Scientist: The only tryptophan in this holo-ACP synthase from Eubacteriales shares a binding site with several phenylalanines. I have a nanobody designed against it.

Target: METLDRRFLQTEDPFYQMTYTEEEQLQGACSNDPSAYFCLRFAGKEAVFKALNTSPDTVRRWNQIEILNRATGAPLVNLYGDVKNAAARAGIKNIHLSLSYDKEYAVAFCVTSE

Starting nanobody: QVQLVEYGGGSVQAGGYLRLSCVASGSTSRIVGTGWYRQAPGKERELVASIFSAGGTYYADSVKGRFTISRDNAKNTVYLQMNSLKPEDTAVYYCAALRLGRSFTRYWGQGTQVTVSS

In silico complex, binder last:
Amino acid sequence: METLDRRFLQTEDPFYQMTYTEEEQLQGACSNDPSAYFCLRFAGKEAVFKALNTSPDTVRRWNQIEILNRATGAPLVNLYGDVKNAAARAGIKNIHLSLSYDKEYAVAFCVTSE
Amino acid sequence: QVQLVEYGGGSVQAGGYLRLSCVASGSTSRIVGTGWYRQAPGKERELVASIFSAGGTYYADSVKGRFTISRDNAKNTVYLQMNSLKPEDTAVYYCAALRLGRSFTRYWGQGTQVTVSS
């Protein structure tokens, strides 16, 4: 059994390359806890996808949902490709994301507005 | 604690087909993706196809258009349909599941041999 620590975070893993943008990978590698960073962003991407309320086929690569930190530390959500187009078709103009981490779970909550 | 068991490997002639199954048991509720990897003798293990909990799929360029990954959530089973098989597809095929907890944990099956003769 392998954990998400150093082995999973290797940049050569196709799952890693498909799931996180270059900027997310850079921020994660420089964070105090890369494992928590990447887990929180994955949970965040799931929450954003659910809040967009679109077809499962819309998100073919999770790196079309990018979650970075603002200077304030707050999450910044950027959308690309098919996901960006789906959000535009749904009239979504604002995405609000909250990330937290407890003992066992990375937890994310997302709401959208027009 | 996720256990994965692969089924469906075997020997076929080039141009043939096989369907692999990966059955998951244990703590499966937070599996966020399942993938098929393969490893030919003397080569590194490589990702062939993945399916995410949200339905998105990935295929390596070498198998795109020939292989199809799919999922039956009721049976906790992921399938890899392999059509138009070529000798270079010969490898041990491994199922891997990625579970999201406090960290990502990857679980592997035992592997199943696929042999494609010319």

Colleague: Nothing here comes from an assay: the structures and all effects on binding are a model's predictions. Numbering runs sequentially along each chain, without an antibody scheme. Each candidate is compared with the reference, the best design so far.

Scientist: Does mutating the binder's valine 32 to tryptophan and tyrosine 58 to valine improve or worsen binding?

Colleague: It is predicted to worsen it. Val32 in CDR1 rests against target Phe42, and Tyr58 in CDR2 against target Met18. The candidate has no reliable pose. Crowding at 32 or lost bulk at 58 could be responsible. The starting design remains the reference.

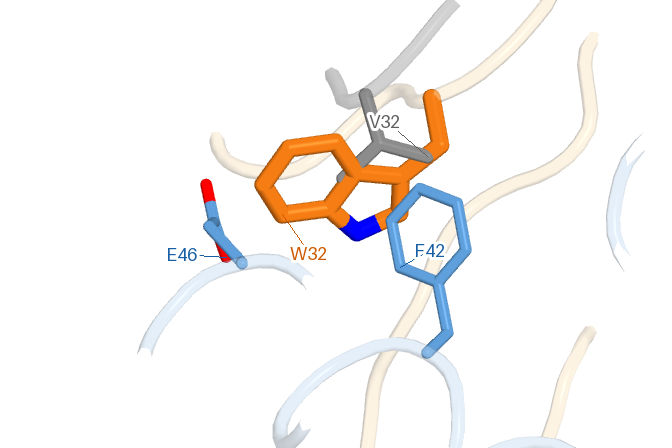
Valine 32 to tryptophan near target Phe42 and Glu46, with the old side chain gray, the new one orange and target residues blue. Each close-up shows one of several predicted models, with close polar atoms joined by dashes; some don't hold up in repeat predictions, and the text doesn't count them.

Scientist: I'm planning to introduce threonine 105 to leucine. What happens to binding?

Colleague: Predicted binding stays put. This CDR3 threonine only grazes target Glu2, Thr3 and Leu4. Leucine settles against Leu4, but binder Arg102 loses a backbone hydrogen bond to target Tyr101, perhaps offsetting the gain. The mutation is not kept.

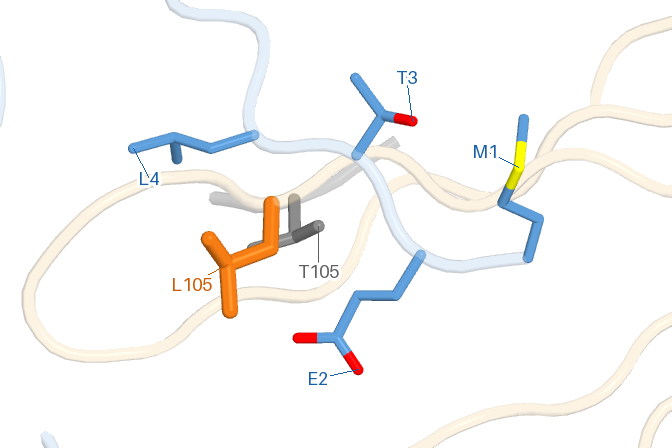
Threonine 105 to leucine beside target Met1, Glu2, Thr3 and Leu4.

Scientist: Does phenylalanine 104 to isoleucine weaken or strengthen the grip?

Colleague: It weakens the modelled grip, so Phe104 stays. Its CDR3 ring lies against target Phe38, Cys39 and Phe42, whereas the isoleucine candidate cannot be placed with confidence. A smaller, branched side chain probably fits these aromatic neighbours less well.

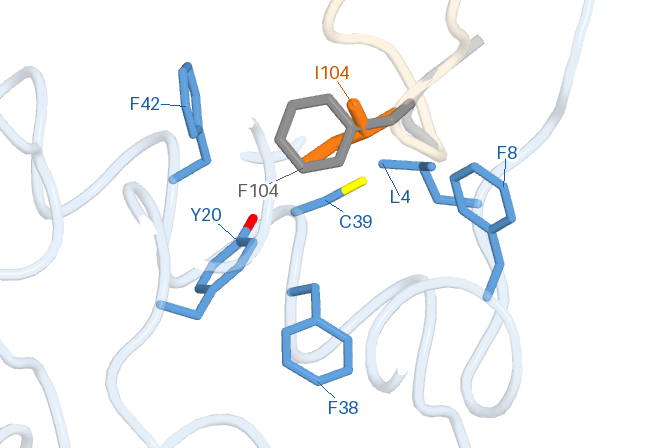
Phenylalanine 104 to isoleucine near target Phe38, Cys39 and Phe42.

Scientist: Say what alanine 54 to arginine does to the interaction.

Colleague: It is expected to loosen it, and the reference stands. Ala54 in CDR2 touches target Phe49 and Trp62. With arginine the pose is uncertain; a long, charged side chain may be hard to accommodate against those rings.

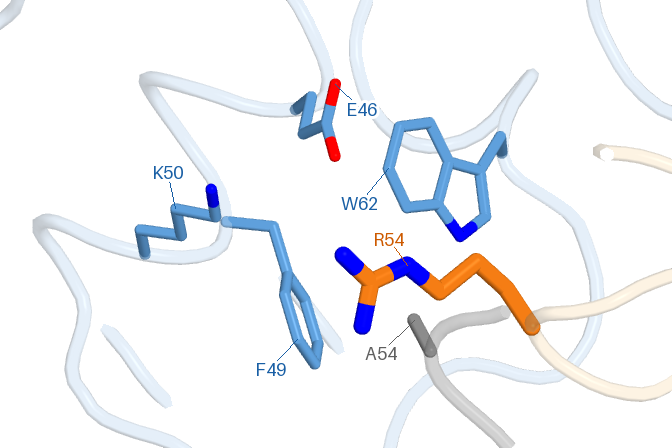
Alanine 54 to arginine near target Glu46, Phe49, Lys50 and Trp62.

Scientist: Do valine 32 to isoleucine and glycine 33 to aspartate improve or worsen binding?

Colleague: They improve predicted binding, and this candidate becomes the reference. In CDR1, isoleucine keeps valine's contact with target Phe42 and also reaches Phe15. Asp33 leans on Phe15 too, where glycine has no steady partner. Binder Leu100 picks up target Phe42 and binder Phe104 picks up Phe15, although Phe52 and Ala54 lose target Trp62 and Phe49 respectively. Fuller coverage of Phe15 and Phe42 may explain the gain, but neither mutation can be credited alone.

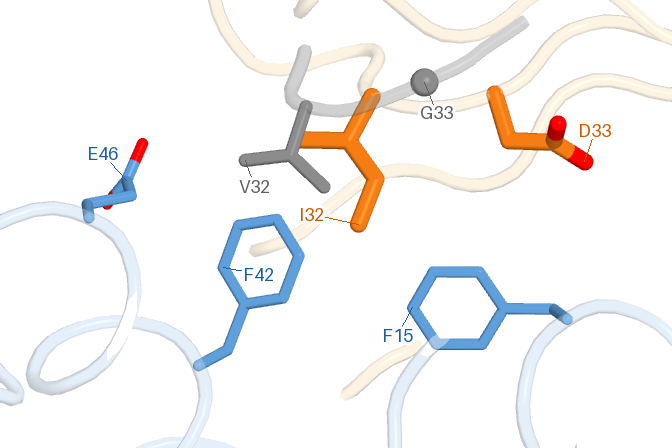
Valine 32 to isoleucine and glycine 33 to aspartate near target Phe15, Phe42 and Glu46.

Scientist: Suppose I introduce isoleucine 32 to phenylalanine. What happens to binding?

Colleague: Predicted binding decreases sharply, so Ile32 stays. Isoleucine fits against target Phe15 and Phe42, while phenylalanine yields no dependable pose. The space probably cannot take a rigid ring, however hydrophobic.

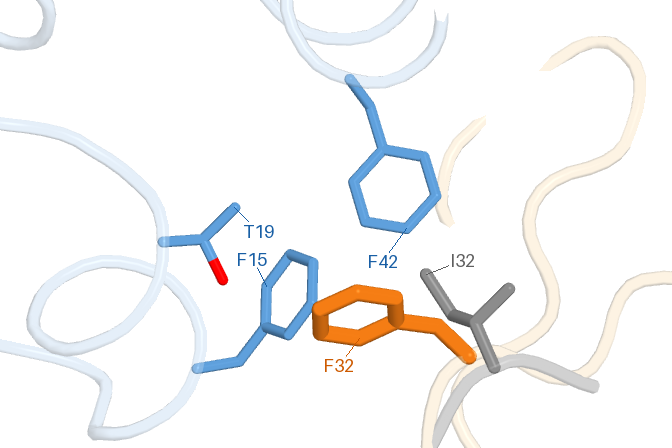
Isoleucine 32 to phenylalanine, laid onto the earlier design's pose, near target Phe15, Thr19 and Phe42.

Scientist: Do arginine 30 to histidine and leucine 98 to threonine weaken or strengthen the grip?

Colleague: They greatly weaken the computed grip and are dropped. In the reference, Arg30 in CDR1 forms a salt bridge with target Glu46, and Leu98 in CDR3 touches target Phe15. The candidate's placement is unclear. Histidine is shorter and mostly uncharged, and threonine offers less hydrophobic surface, so either could contribute.

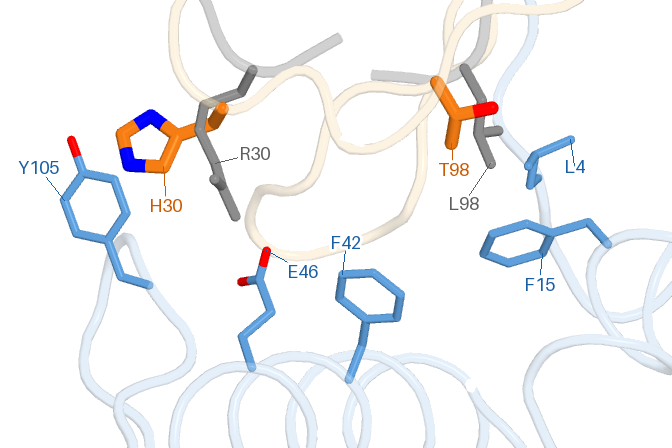
Leucine 98 to threonine and arginine 30 to histidine near target Phe15, Phe42 and Glu46.

Scientist: Say what arginine 30 to glycine with phenylalanine 104 to leucine does to the interaction.

Colleague: The predicted interaction loosens badly, and the reference stands. Glycine cannot form the salt bridge to target Glu46, and leucine replaces a ring that now touches target Leu4, Phe15, Phe38, Cys39 and Phe42. No trustworthy pose emerges, and the two effects cannot be separated.

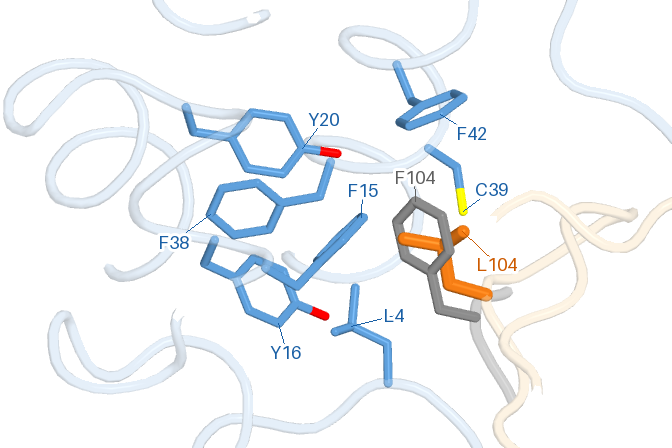
Phenylalanine 104 to leucine among target Leu4, Phe15, Phe38, Cys39 and Phe42.

Scientist: Does isoleucine 32 to aspartate improve or worsen binding?

Colleague: It makes predicted binding far worse, so it is discarded. Isoleucine's contacts with target Phe15 and Phe42 give way to an uncertain pose. Burying a carboxylate there would probably cost it its water without supplying a partner. This position seems sensitive to both size and polarity.

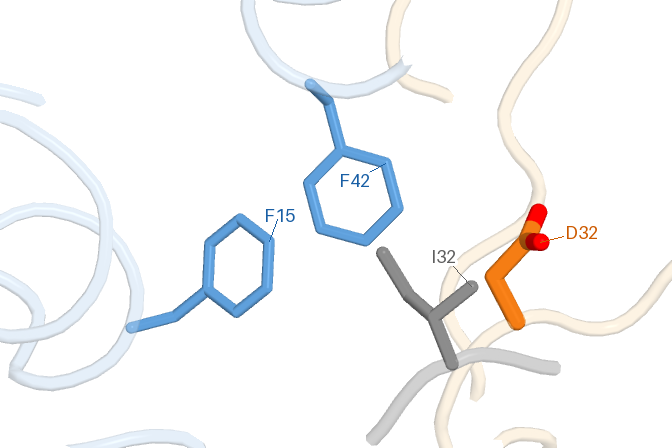
Isoleucine 32 to aspartate beside target Phe15 and Phe42.

Scientist: What happens to binding if I introduce tyrosine 58 to lysine?

Colleague: Expected binding falls steeply, so Tyr58 stays. Its ring lies on target Met18, and the lysine candidate finds no convincing placement. A flexible, charged chain is probably a poor substitute for that flat surface.

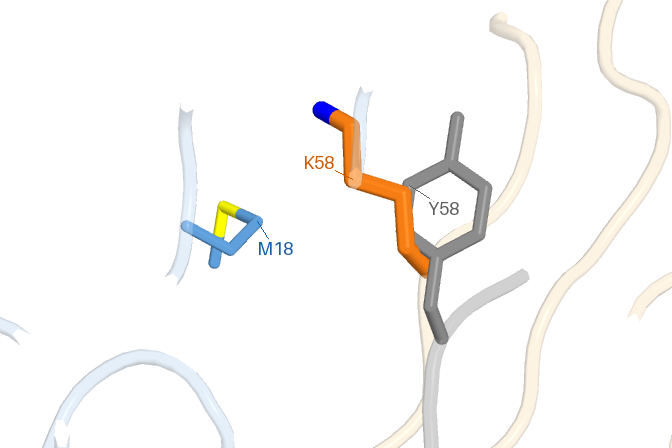
Tyrosine 58 to lysine beside target Met18.

Scientist: Does tyrosine 58 to lysine together with arginine 106 to valine weaken or strengthen the grip?

Colleague: It weakens the modelled grip severely, and neither mutation is kept. Tyrosine's ring is again gone from target Met18, and the pose is again unreliable. Arg106 in CDR3 only brushes target Glu2, Leu4, Asp13 and Phe15 in this reference. Since Lys58 alone causes a large drop, we learn little about valine.

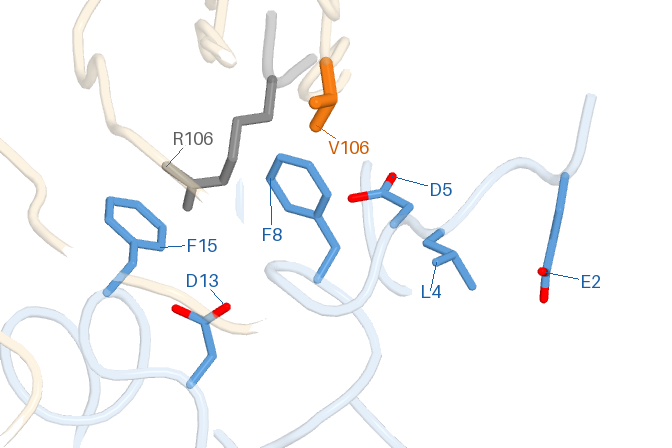
Arginine 106 to valine near target Glu2, Leu4, Asp13 and Phe15.

Scientist: Say what threonine 34 to serine does to the interaction.

Colleague: Nothing notable; the predicted interaction holds. Neither side chain at this CDR1 position contacts the target consistently, so losing a methyl group seems to matter little. The reference keeps threonine.

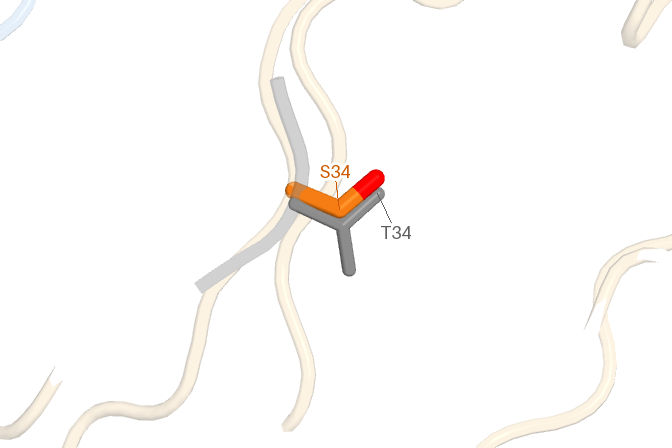
Threonine 34 to serine, with no target residue close enough to be drawn.

Scientist: Does phenylalanine 52 to asparagine improve or worsen binding?

Colleague: It improves predicted binding and gives a new reference. Phe52 in CDR2 lies against target Phe15 and Met18. Asparagine instead hydrogen-bonds to the backbone of target Arg60 and touches Trp62. A well-placed polar group seems worth more here than the ring.

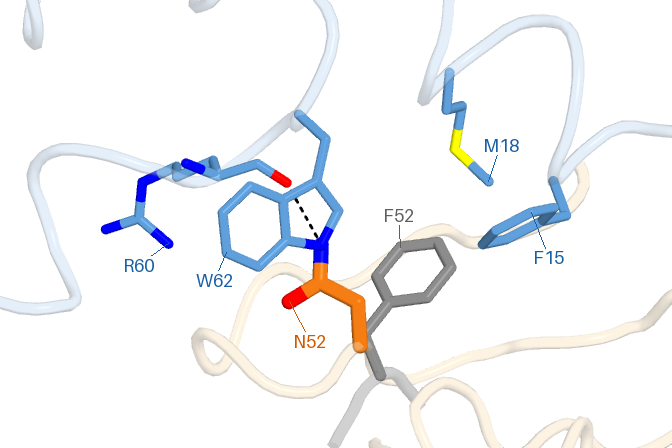
Phenylalanine 52 to asparagine near target Phe15, Met18, Arg60 and Trp62.

Scientist: I'm planning glycine 56 to histidine with phenylalanine 104 to isoleucine. What happens to binding?

Colleague: Computed binding decreases, so both are dropped. Gly56 in CDR2 just skims target Val59 and Arg60, while histidine rests on Arg60 and Arg61. Ile104 touches target Leu4 and Phe15 and makes a backbone hydrogen bond with Leu4, but gives up the ring's contacts with Phe8, Phe38, Cys39 and Phe42. That loss is the likelier cause, given isoleucine's earlier result, though histidine's own effect is unknown.

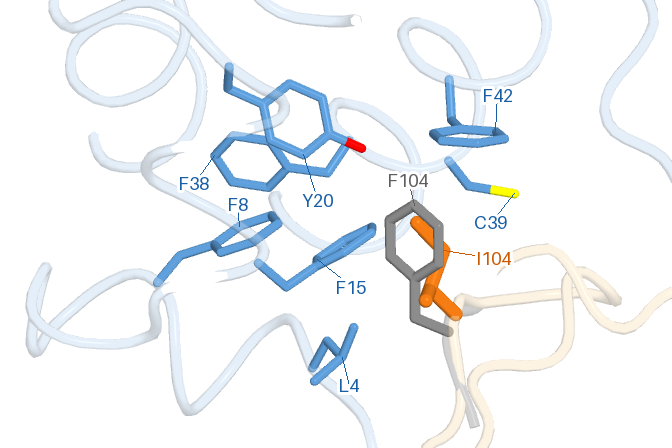
Phenylalanine 104 to isoleucine near target Leu4, Phe15, Phe38, Cys39 and Phe42.

Scientist: Does alanine 54 to leucine weaken or strengthen the grip?

Colleague: It strengthens the predicted grip, and this becomes the reference. Alanine here reaches target Val59 and Trp62; leucine adds Phe49, Arg60 and Arg61. Binder Ser53 gains a hydrogen bond to target Trp62 as Asn52 loses touch with that ring. Binder Tyr58 shifts from target Met18 to Pro14, and binder Arg102 settles against target Tyr101. Set beside the arginine result, this suggests room for extra bulk if it is compact and nonpolar.

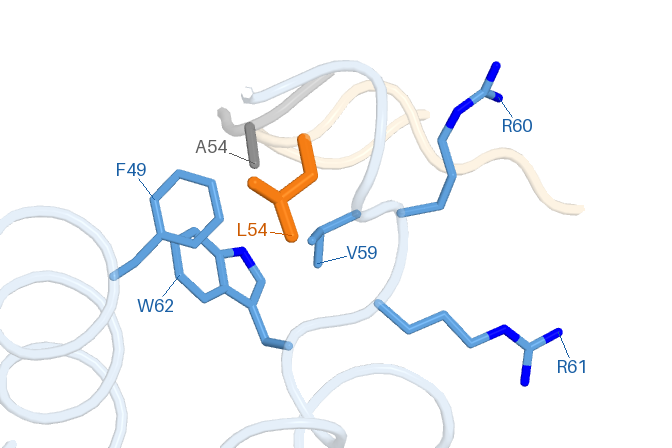
Alanine 54 to leucine among target Phe49, Val59, Arg60, Arg61 and Trp62.

Scientist: Say what asparagine 52 to proline does to the interaction.

Colleague: It is predicted to loosen it greatly, so Asn52 stays. Proline lacks the hydrogen bond to target Arg60's backbone and only grazes Trp62. Binder Asp33, Ser53 and Leu54 lose their links to target Phe15, Trp62 and Val59 respectively. Leu54 gains target Glu46 and Tyr58 regains Met18, evidently without compensating. Proline's rigid backbone may also distort CDR2.

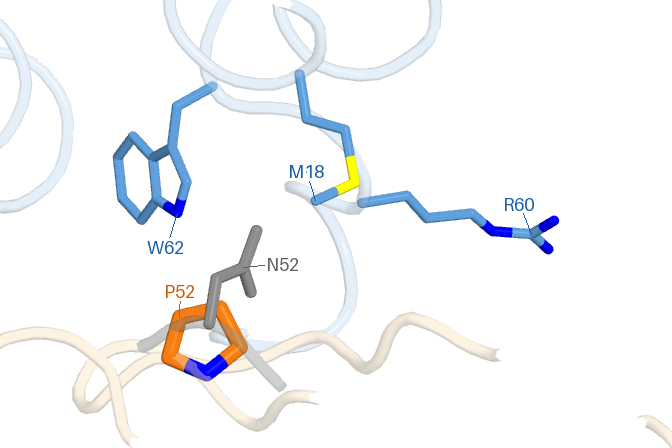
Asparagine 52 to proline near target Met18, Arg60 and Trp62.

Scientist: Which design comes out best overall?

Colleague: The one carrying Ile32, Asp33, Asn52 and Leu54. Its predicted binding is far better than the starting design's, and its interface is modelled with confidence.

Final nanobody: QVQLVEYGGGSVQAGGYLRLSCVASGSTSRIIDTGWYRQAPGKERELVASINSLGGTYYADSVKGRFTISRDNAKNTVYLQMNSLKPEDTAVYYCAALRLGRSFTRYWGQGTQVTVSS

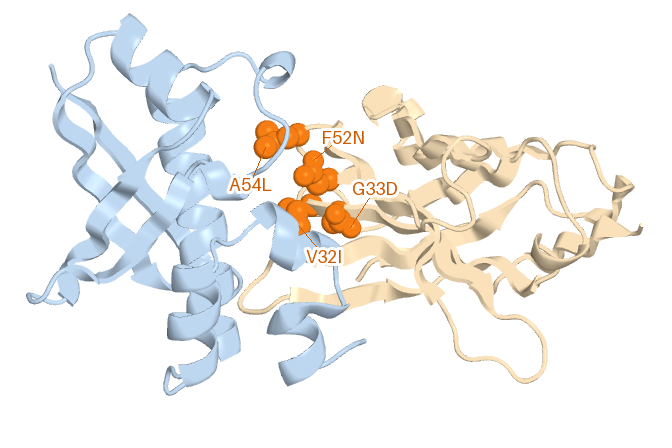
The whole final complex, with the target pale blue, the binder pale orange and side chains that differ from the start as orange spheres.

Scientist: So what does this target want from a binder?

Colleague: The predictions favor covering two aromatic patches. Around target Phe15, Phe38 and Phe42, they favor a medium-sized aliphatic side chain at binder position 32 and a phenylalanine at 104, accompanied by Asp33, Leu98 and Leu100. Around target Phe49 and Trp62, they favor leucine at 54 and asparagine at 52, which bonds to the target backbone. Tyr58 is worth keeping near target Pro14 and Met18.

The best design also has salt bridges from binder Arg30 and Arg106 to target Glu46 and Asp13, and hydrogen bonds from binder Arg102 to the backbone around target Tyr101 to Glu104, though no candidate isolates their value. The predictions argue against a ring or a negative charge at 32, proline at 52, arginine at 54, lysine at 58 and giving up the ring at 104.